# Fitting a nanobody to a Mytilus lectin domain

An exposed phenylalanine among charged and polar neighbors poses a mixed chemical problem: a binder must cover a greasy ring while compensating the nearby groups for the water they lose. Such a site lies on a helix and adjoining loop of our target, a C-type lectin domain-containing protein from the mussel Mytilus.

Target sequence: MKYLILLPILCASCLPSEQLKRFVGSSDAGKTDPMLWMIINQLQASQTKITNLEHKVETKMSKLGEKLEAKISDLRDKDDKLNKKITDMEKKQMDNLGKQLSNFETKMRENSGKITDLKTDINLIKKYMKKNCNTGWKRFNNHCYMFRYDRLTWHQAKHECENNKAYLVKIETSAENRWISNEINFRARSSHGQIWIGLNDLVREGHFTWVGDNSSVGFSNWLSGEPNNHNGGEDCGAIQTNGRSTWNDNSCSHKTGYICEKHW

Starting nanobody sequence: EVQLVESGGGLVQTGDSLRLSCAASGSISSNDIMAWFRQAPGKQRELVARVRDPDDTYYADFAKVRFTISRDTAKQTVYLQMSSLRPEDTAVYYCAVNMSSKDYWGQGTQVTVSS

The predicted pose of the binder on its target:
């Protein structure tokens, strides 16, 4: 075969036109076959198309690179804004906690002062509670009581209490009445039906008062139907014994036991 | 001086019986009064019963039917027989003696009645 029309297939974009001219110029004819020149022109056209396509691809890649860099820059700007926002929020939190801690420290200081004042008050109350009544007197709350079972008229009992710088008992609460009842039920003999207390209506009939301070009856524990005797013989009050805690009016001349009370 | 030692307290069930004893050291005469008190948590102490002699006794209303106080003068001992016990009888029970104007108290014995 004198001429291989199929030269080694070389990429037309990889071979300069000068290499193709050299290969053609080595033929014995000295003139190029018109068919061979047509093939060379088609290869050069294909080369141009490939070069144009390479340029288009490079231009698209460059535009994509620019678009990507713009997006990266935007994300960096957003990240910087978020970091500043986080830092500002952290500073606000620390400032707020600092204020809360200062307020708490102030409250603790105030409460420490109140606790000291309360401790002082508690110590004064403890001294008061340790105070005892004289020998022969019983303590209930802030008062001293003397329970006597020698048999006296109401007026004699009143005089006896006054000789001890006391008065016939004033019963002001249900708790006081219960305590007195327990004390007399423990000590009274069966022969004592009732025990004199400070109640009387000697100034005005039907209007009972406490002899110690002339106060009106607040708390009352009269037996049902009492006080009932206005026949001029029953003007003095007594507390009943033997499981009863109720009050009765009786002749002030009756002789029985009595209860004195004084402040401690 | 008189010292009082209570015994016989404990944990029992509703409906049970229990006998409390209180022995006194020192001289107690037949004219002296012996008694039982009780105090439930948060309540005022209350008289349960007292005795001087068999003809001079007193019972609180809650105790009249179910409880019996007795005294052995020779042993200087007071007893409280408690029957048909209820949860409301749960308290510390104190022995007491009145000698003229002077009172003596025991340390108390716990009675607990479970439902």

Every structure and outcome here comes from computation, and no affinity has been measured. Residues are numbered sequentially along each chain, without an antibody numbering scheme. A script chooses the mutations and applies them to the best design so far, called the template.

At the start, the binder's Ile33, Ala35, Phe37, Leu47, Ala96 and Asn98 surround the target's Phe186. The binder's CDR2 loop faces the target's Asn185, Arg189 and Ser190, while CDR3 approaches Arg187.

## Around the target's Phe186

N98G removes a CDR3 side chain that rests against the target's Phe186. Carrying it, the binder is predicted to bind better than the starting design, and it becomes the template.

Gly98 only grazes Phe186 and Arg187, but its surroundings shift. The binder's Arg52 and Met99 gain hydrogen bonds involving backbone atoms with the target's Arg187, and Asp56 forms a salt bridge with Arg189, while Asn31 loses its bond to Arg189. Removing a polar amide beside the ring, and freeing the backbone, may let the loops settle closer.

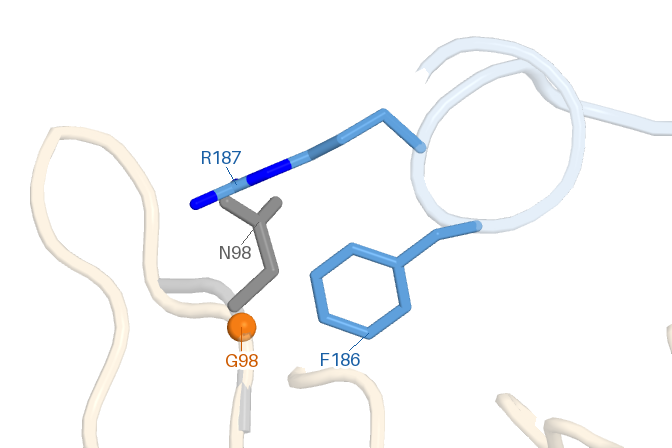
N98G beside the target's Phe186 and Arg187, with the old side chain gray, the new residue orange and target residues blue. Dashes in these pictures mark polar contacts in a single prediction; only those that persist from model to model count as bonds in the text.

Y58F+K102Y alters two loops. The binder's Tyr58 hydrogen-bonds to the target's Asn185 and lies against Asn242 and Gly243, while Lys102 just reaches Arg187. The predicted outcome is a large loss of binding, so the template stays.

The variant cannot be placed on the target with confidence. Phenylalanine lacks the hydroxyl of Tyr58, and tyrosine replaces a flexible, charged lysine with a bulky ring. Either change could be responsible.

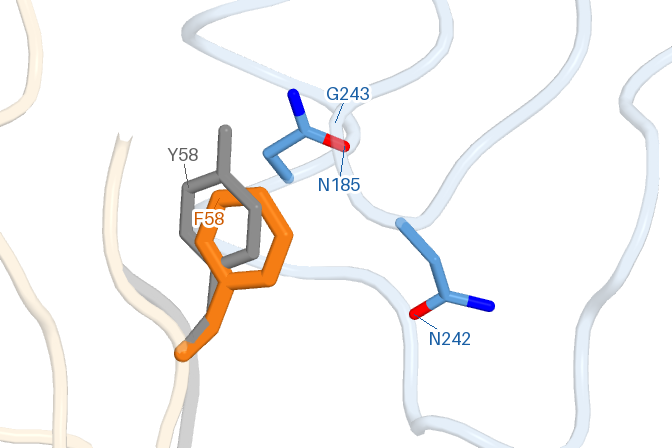
Y58F, overlaid on the template's pose, with the target's Asn185, Asn242 and Gly243.

R50T+D56N removes two charges from CDR2. The binder's Arg50 lies against the target's Phe186 and hydrogen-bonds to the backbone of Asn185 and Ala188. Asp56 pairs with Arg189 and bonds to Ser190. Taken together, the mutations appear to disfavor binding strongly in the prediction, and neither is kept.

No reliable complex emerges. Threonine is probably too short to reach the target's backbone, and asparagine cannot form a salt bridge, but this variant does not separate the two effects.

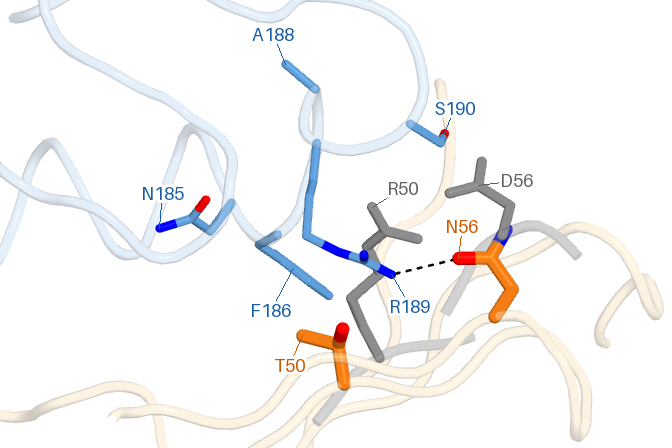
R50T+D56N with the target's Asn185, Phe186, Ala188, Arg189 and Ser190.

The I33V variant trims a CDR1 residue that touches the target's Phe186 and Arg187. Toward the target, it is predicted to be about as strong a binder as the template, which keeps Ile33.

Val33 loses touch with Arg187 but still meets Phe186, suggesting that the ring contact matters more.

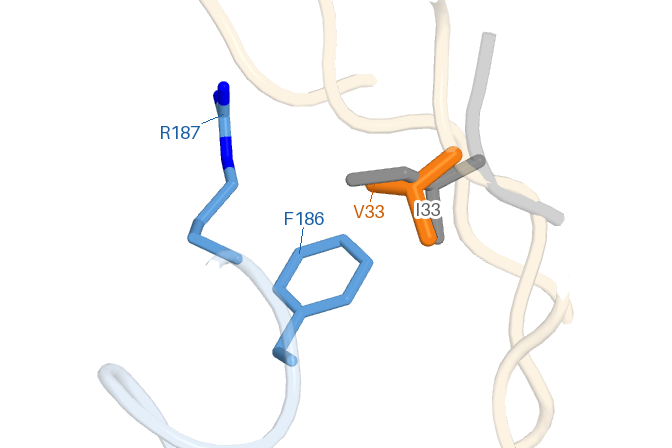
I33V beside the target's Phe186 and Arg187.

## The loops facing Arg187 and Arg189

D56K+V97M+M99E reverses the charge of the binder's Asp56, the partner of the target's Arg189 and Ser190. It also replaces Val97, which skims Phe186, and Met99, whose backbone bonds to Arg187. With these mutations, the binder is improved in predicted binding, and this becomes the template.

Lys56 gives up the salt bridge and only brushes Ser190, while Met97 and Glu99 keep their predecessors' contacts. The binder's Asp55 now lies against Arg189, and Ser100 and Lys102 gain backbone hydrogen bonds to Arg187, although Tyr58 loses its bond to Asn185. Closer engagement of Arg187 may outweigh the losses, but no single mutation can be credited.

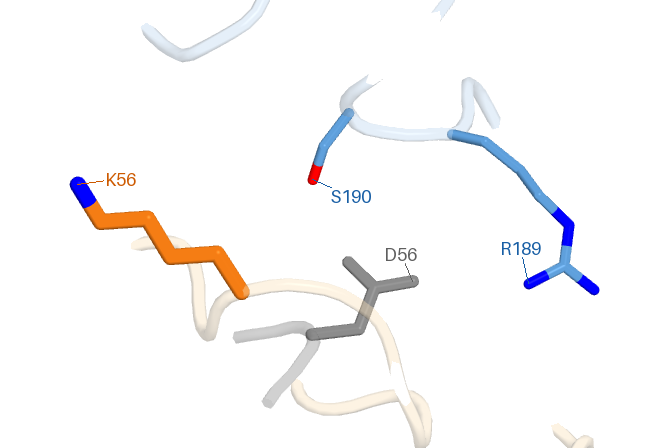
D56K with the target's Arg189 and Ser190.

R50S shortens the binder arginine that runs past the target's Phe186 to the backbone of Asn185 and Ala188. The computed outcome is a large loss of binding, and Arg50 stays.

The model finds no dependable binding position. An arginine's long stem can cover a ring while its tip donates hydrogen bonds to backbone carbonyls, and serine probably lacks the reach for either job. This mutation acts alone, so R50T may have been enough to explain the earlier loss.

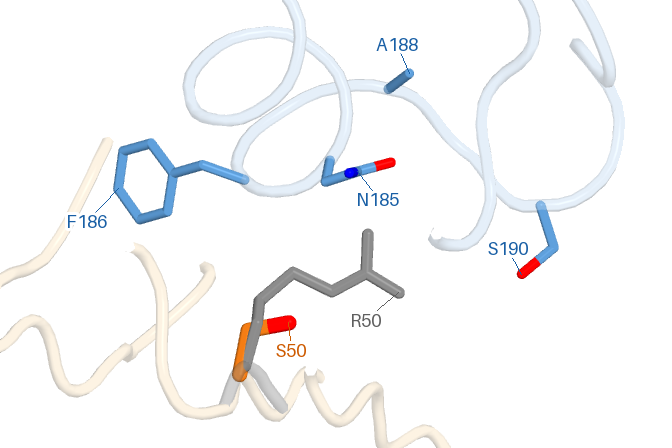
R50S, overlaid on the template's pose, with the target's Asn185, Phe186, Ala188 and Ser190.

R52A+E99Q neutralizes two binder residues. Arg52 bonds to the backbone of the target's Arg187 but also presses against Arg189, a like charge. Glu99 bonds to Arg187 through its backbone. As a pair, the mutations appear to favor binding in the model, and both enter the template.

Ala52 makes only slight contact with Arg189, and Gln99 with Arg187. The binder's Lys102 loses its bond to Arg187, but Asn31 regains its backbone bond to Arg189, and Ile33 now lies against that arginine too. Relief of repulsion is a plausible reason, though E99Q may contribute.

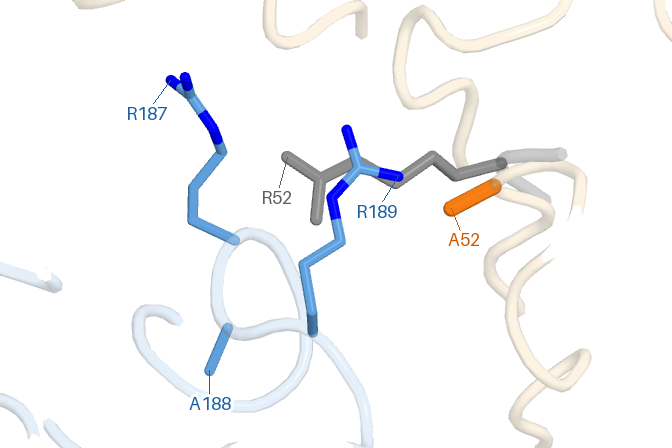
R52A with the target's Arg187, Ala188 and Arg189.

## The flanks of the helix

The I33F variant puts a ring where the binder's isoleucine nestles among the target's Phe186, Arg187 and Arg189. It is predicted to be a much weaker binder than the template and is set aside.

Phe33 touches both arginines but misses Phe186. Farther away, the binder's Gln44 and Asp55 lose hydrogen bonds to the target's Arg178 and Ser190, respectively. Since the smaller valine is tolerated, the ring is probably too bulky and nudges the whole binder out of position.

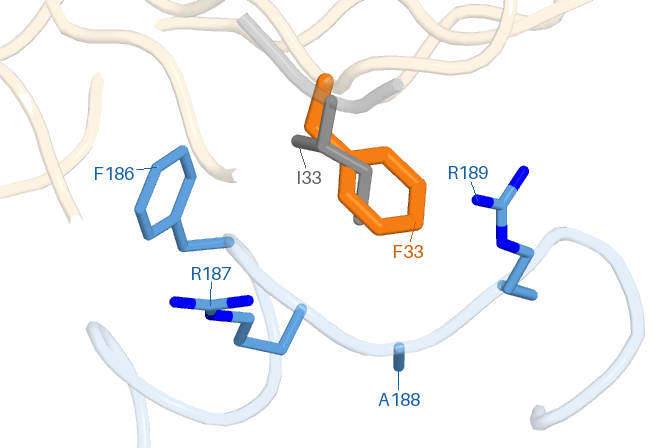
I33F with the target's Phe186, Arg187, Ala188 and Arg189.

Y58H+S100V changes the binder's Tyr58, which lies across the target's Asn185, Asn242 and Gly243, and Ser100, whose backbone bonds to Arg187. Carrying both, the binder is severely impaired in predicted binding, and the template stands.

His58 hydrogen-bonds to Asn242 but loses Asn185 and Gly243. Val100 keeps the backbone bond and Gln99 gains one to Arg187, yet the binder's Leu47 comes off Phe186. The new bonds may not repay the lost packing, although the two mutations cannot be judged separately.

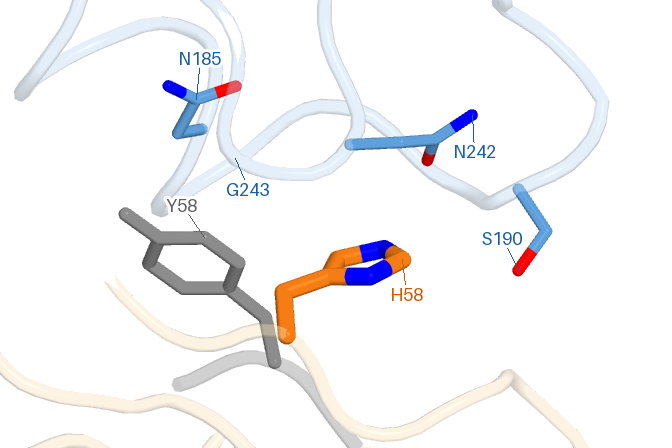
Y58H with the target's Asn185, Ser190, Asn242 and Gly243.

K102A truncates a CDR3 lysine that has only glancing contact with the target's Arg187. The predicted outcome is a large loss of binding, so Lys102 remains.

No trustworthy pose is found, which so slight a contact does not explain. The lysine may help shape CDR3, and its replacement could also account for the result with Y58F+K102Y.

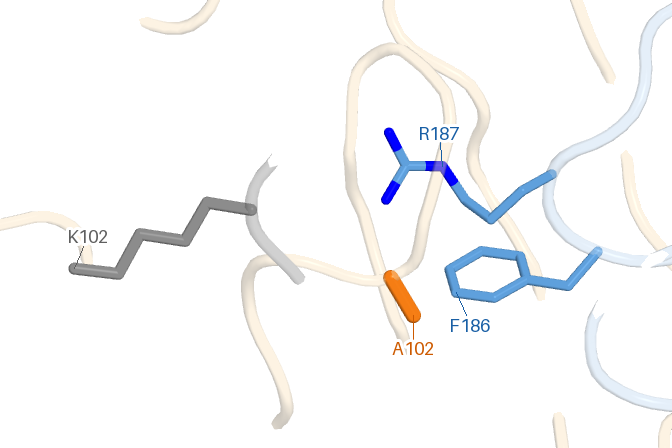
K102A, overlaid on the template's pose, with the target's Phe186 and Arg187.

## The charged positions in CDR2 and CDR3

I33L+R50G+D103N touches all three binder loops. Ile33 contacts the target's Phe186, Arg187 and Arg189, and Arg50 spans Phe186 and the neighboring backbone. Asp103 forms salt bridges with Lys138 and Arg187, despite lying near the like-charged Glu183. Together, the mutations appear to disfavor predicted binding sharply, and none is kept.

The placement of this variant is uncertain. Losing Arg50 could be sufficient, so we learn little about leucine or asparagine at the other positions.

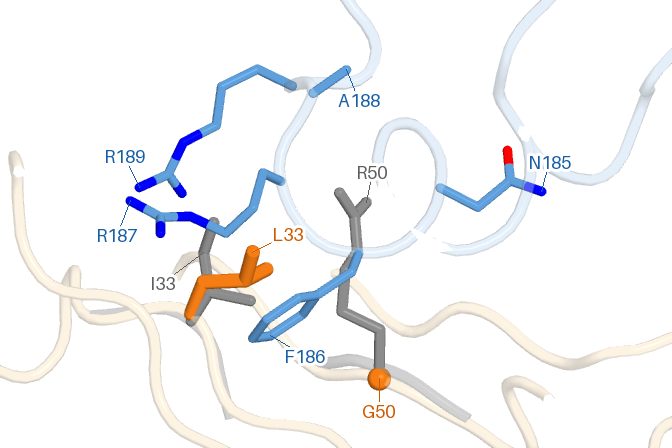
I33L+R50G, overlaid on the template's pose, with the target's Asn185, Phe186, Arg187, Ala188 and Arg189.

The R50W variant puts a large aromatic group in place of the binder arginine that meets the target's Phe186 and the backbone of Asn185 and Ala188. It is computed to be a far weaker binder, leaving the template unchanged.

It yields no convincing complex. Bulk alone is evidently no substitute: rigid, neutral tryptophan probably cannot reproduce arginine's reach and hydrogen bonds.

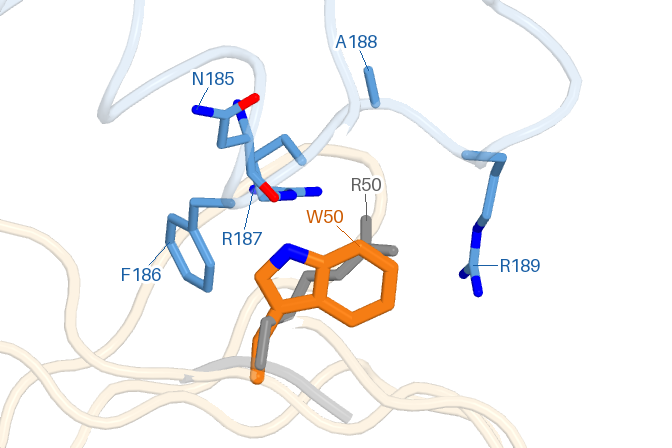
R50W, overlaid on the template's pose, with the target's Asn185, Phe186, Arg187, Ala188 and Arg189.

K56R+D103G changes the binder's Lys56, marginally in contact with the target's Ser190, and Asp103, the partner of Lys138 and Arg187. With both mutations, the binder is greatly impaired in predicted binding, and the variant is dropped.

The model cannot settle on a pose. K56R preserves charge, so the removal of Asp103's salt bridges is the likelier cause, though it is not tested alone.

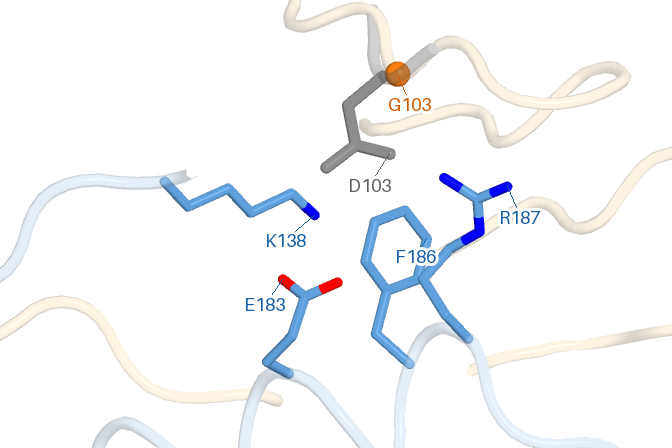
D103G, overlaid on the template's pose, with the target's Lys138, Glu183, Phe186 and Arg187.

R50I+Y58R+S100P replaces the binder's Arg50 beside the target's Asn185, Phe186 and Ala188, Tyr58 against Asn185, Asn242 and Gly243, and Ser100, backbone-bonded to Arg187. The predicted outcome is a large loss of binding, and the template is retained.

Again the pose is unresolved. Isoleucine cannot supply Arg50's hydrogen bonds, Arg58 brings positive charge toward the loop carrying the target's Arg244, and proline restricts the backbone and removes its amide hydrogen. Any of these could contribute.

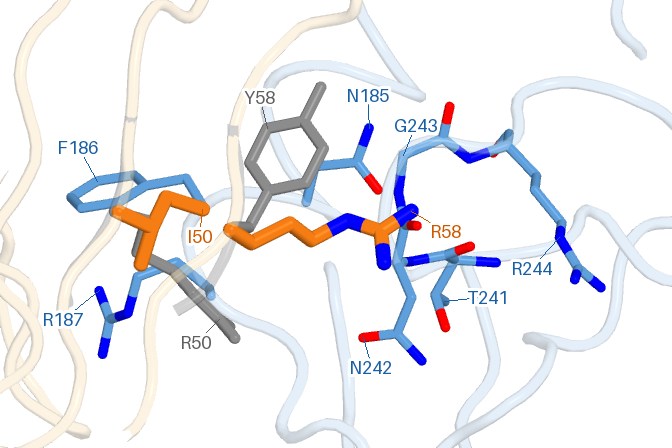
R50I+Y58R, overlaid on the template's pose, with the target's Asn185, Phe186, Arg187, Thr241, Asn242, Gly243 and Arg244.

## The whole interface

The best design carries R52A+D56K+V97M+N98G+M99Q. It is predicted to bind far better than the starting nanobody, with a confidently modelled interface.

Final sequence: EVQLVESGGGLVQTGDSLRLSCAASGSISSNDIMAWFRQAPGKQRELVARVADPDKTYYADFAKVRFTISRDTAKQTVYLQMSSLRPEDTAVYYCAMGQSSKDYWGQGTQVTVSS

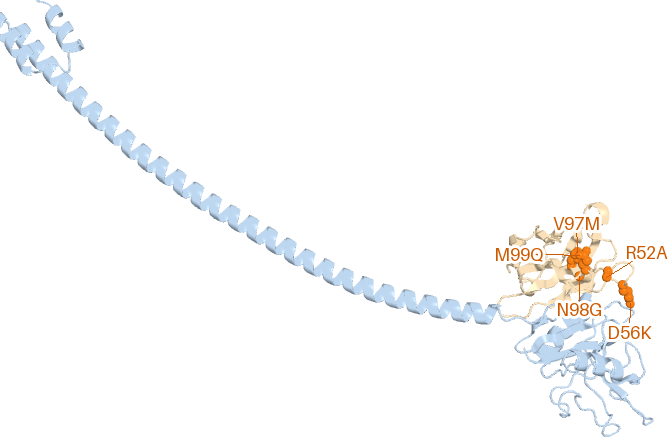
The final complex, with the target pale blue, the binder pale orange and side chains that differ from the start shown as orange spheres.

The predictions favor a snug nonpolar cup for the target's Phe186, formed by the binder's Ile33, Ala35, Phe37, Leu47 and Ala96, with glycine rather than asparagine at 98. Position 33 suits isoleucine or valine, but not phenylalanine. Beside the cup, Arg50 bonds to the target's backbone, and both smaller and larger replacements are disfavored.

Around the rim, the favored binder offers Asp103 to the target's Lys138 and Arg187, Asp55 to Arg189 and Ser190, and Tyr58 to Asn185, Asn242 and Gly243. Positions 58 and 103 are changed only alongside other mutations, so the case for them is less direct. The binder's Asn31 and Ser100 add backbone hydrogen bonds, and framework residues Gln44, Arg45 and Leu47 hold the target's helix.

The predictions also lean toward a small, neutral residue at binder position 52, which keeps positive charge off the target's Arg189. Above all, they argue against replacing Arg50, crowding position 33 or trimming Lys102, however minor its contact looks.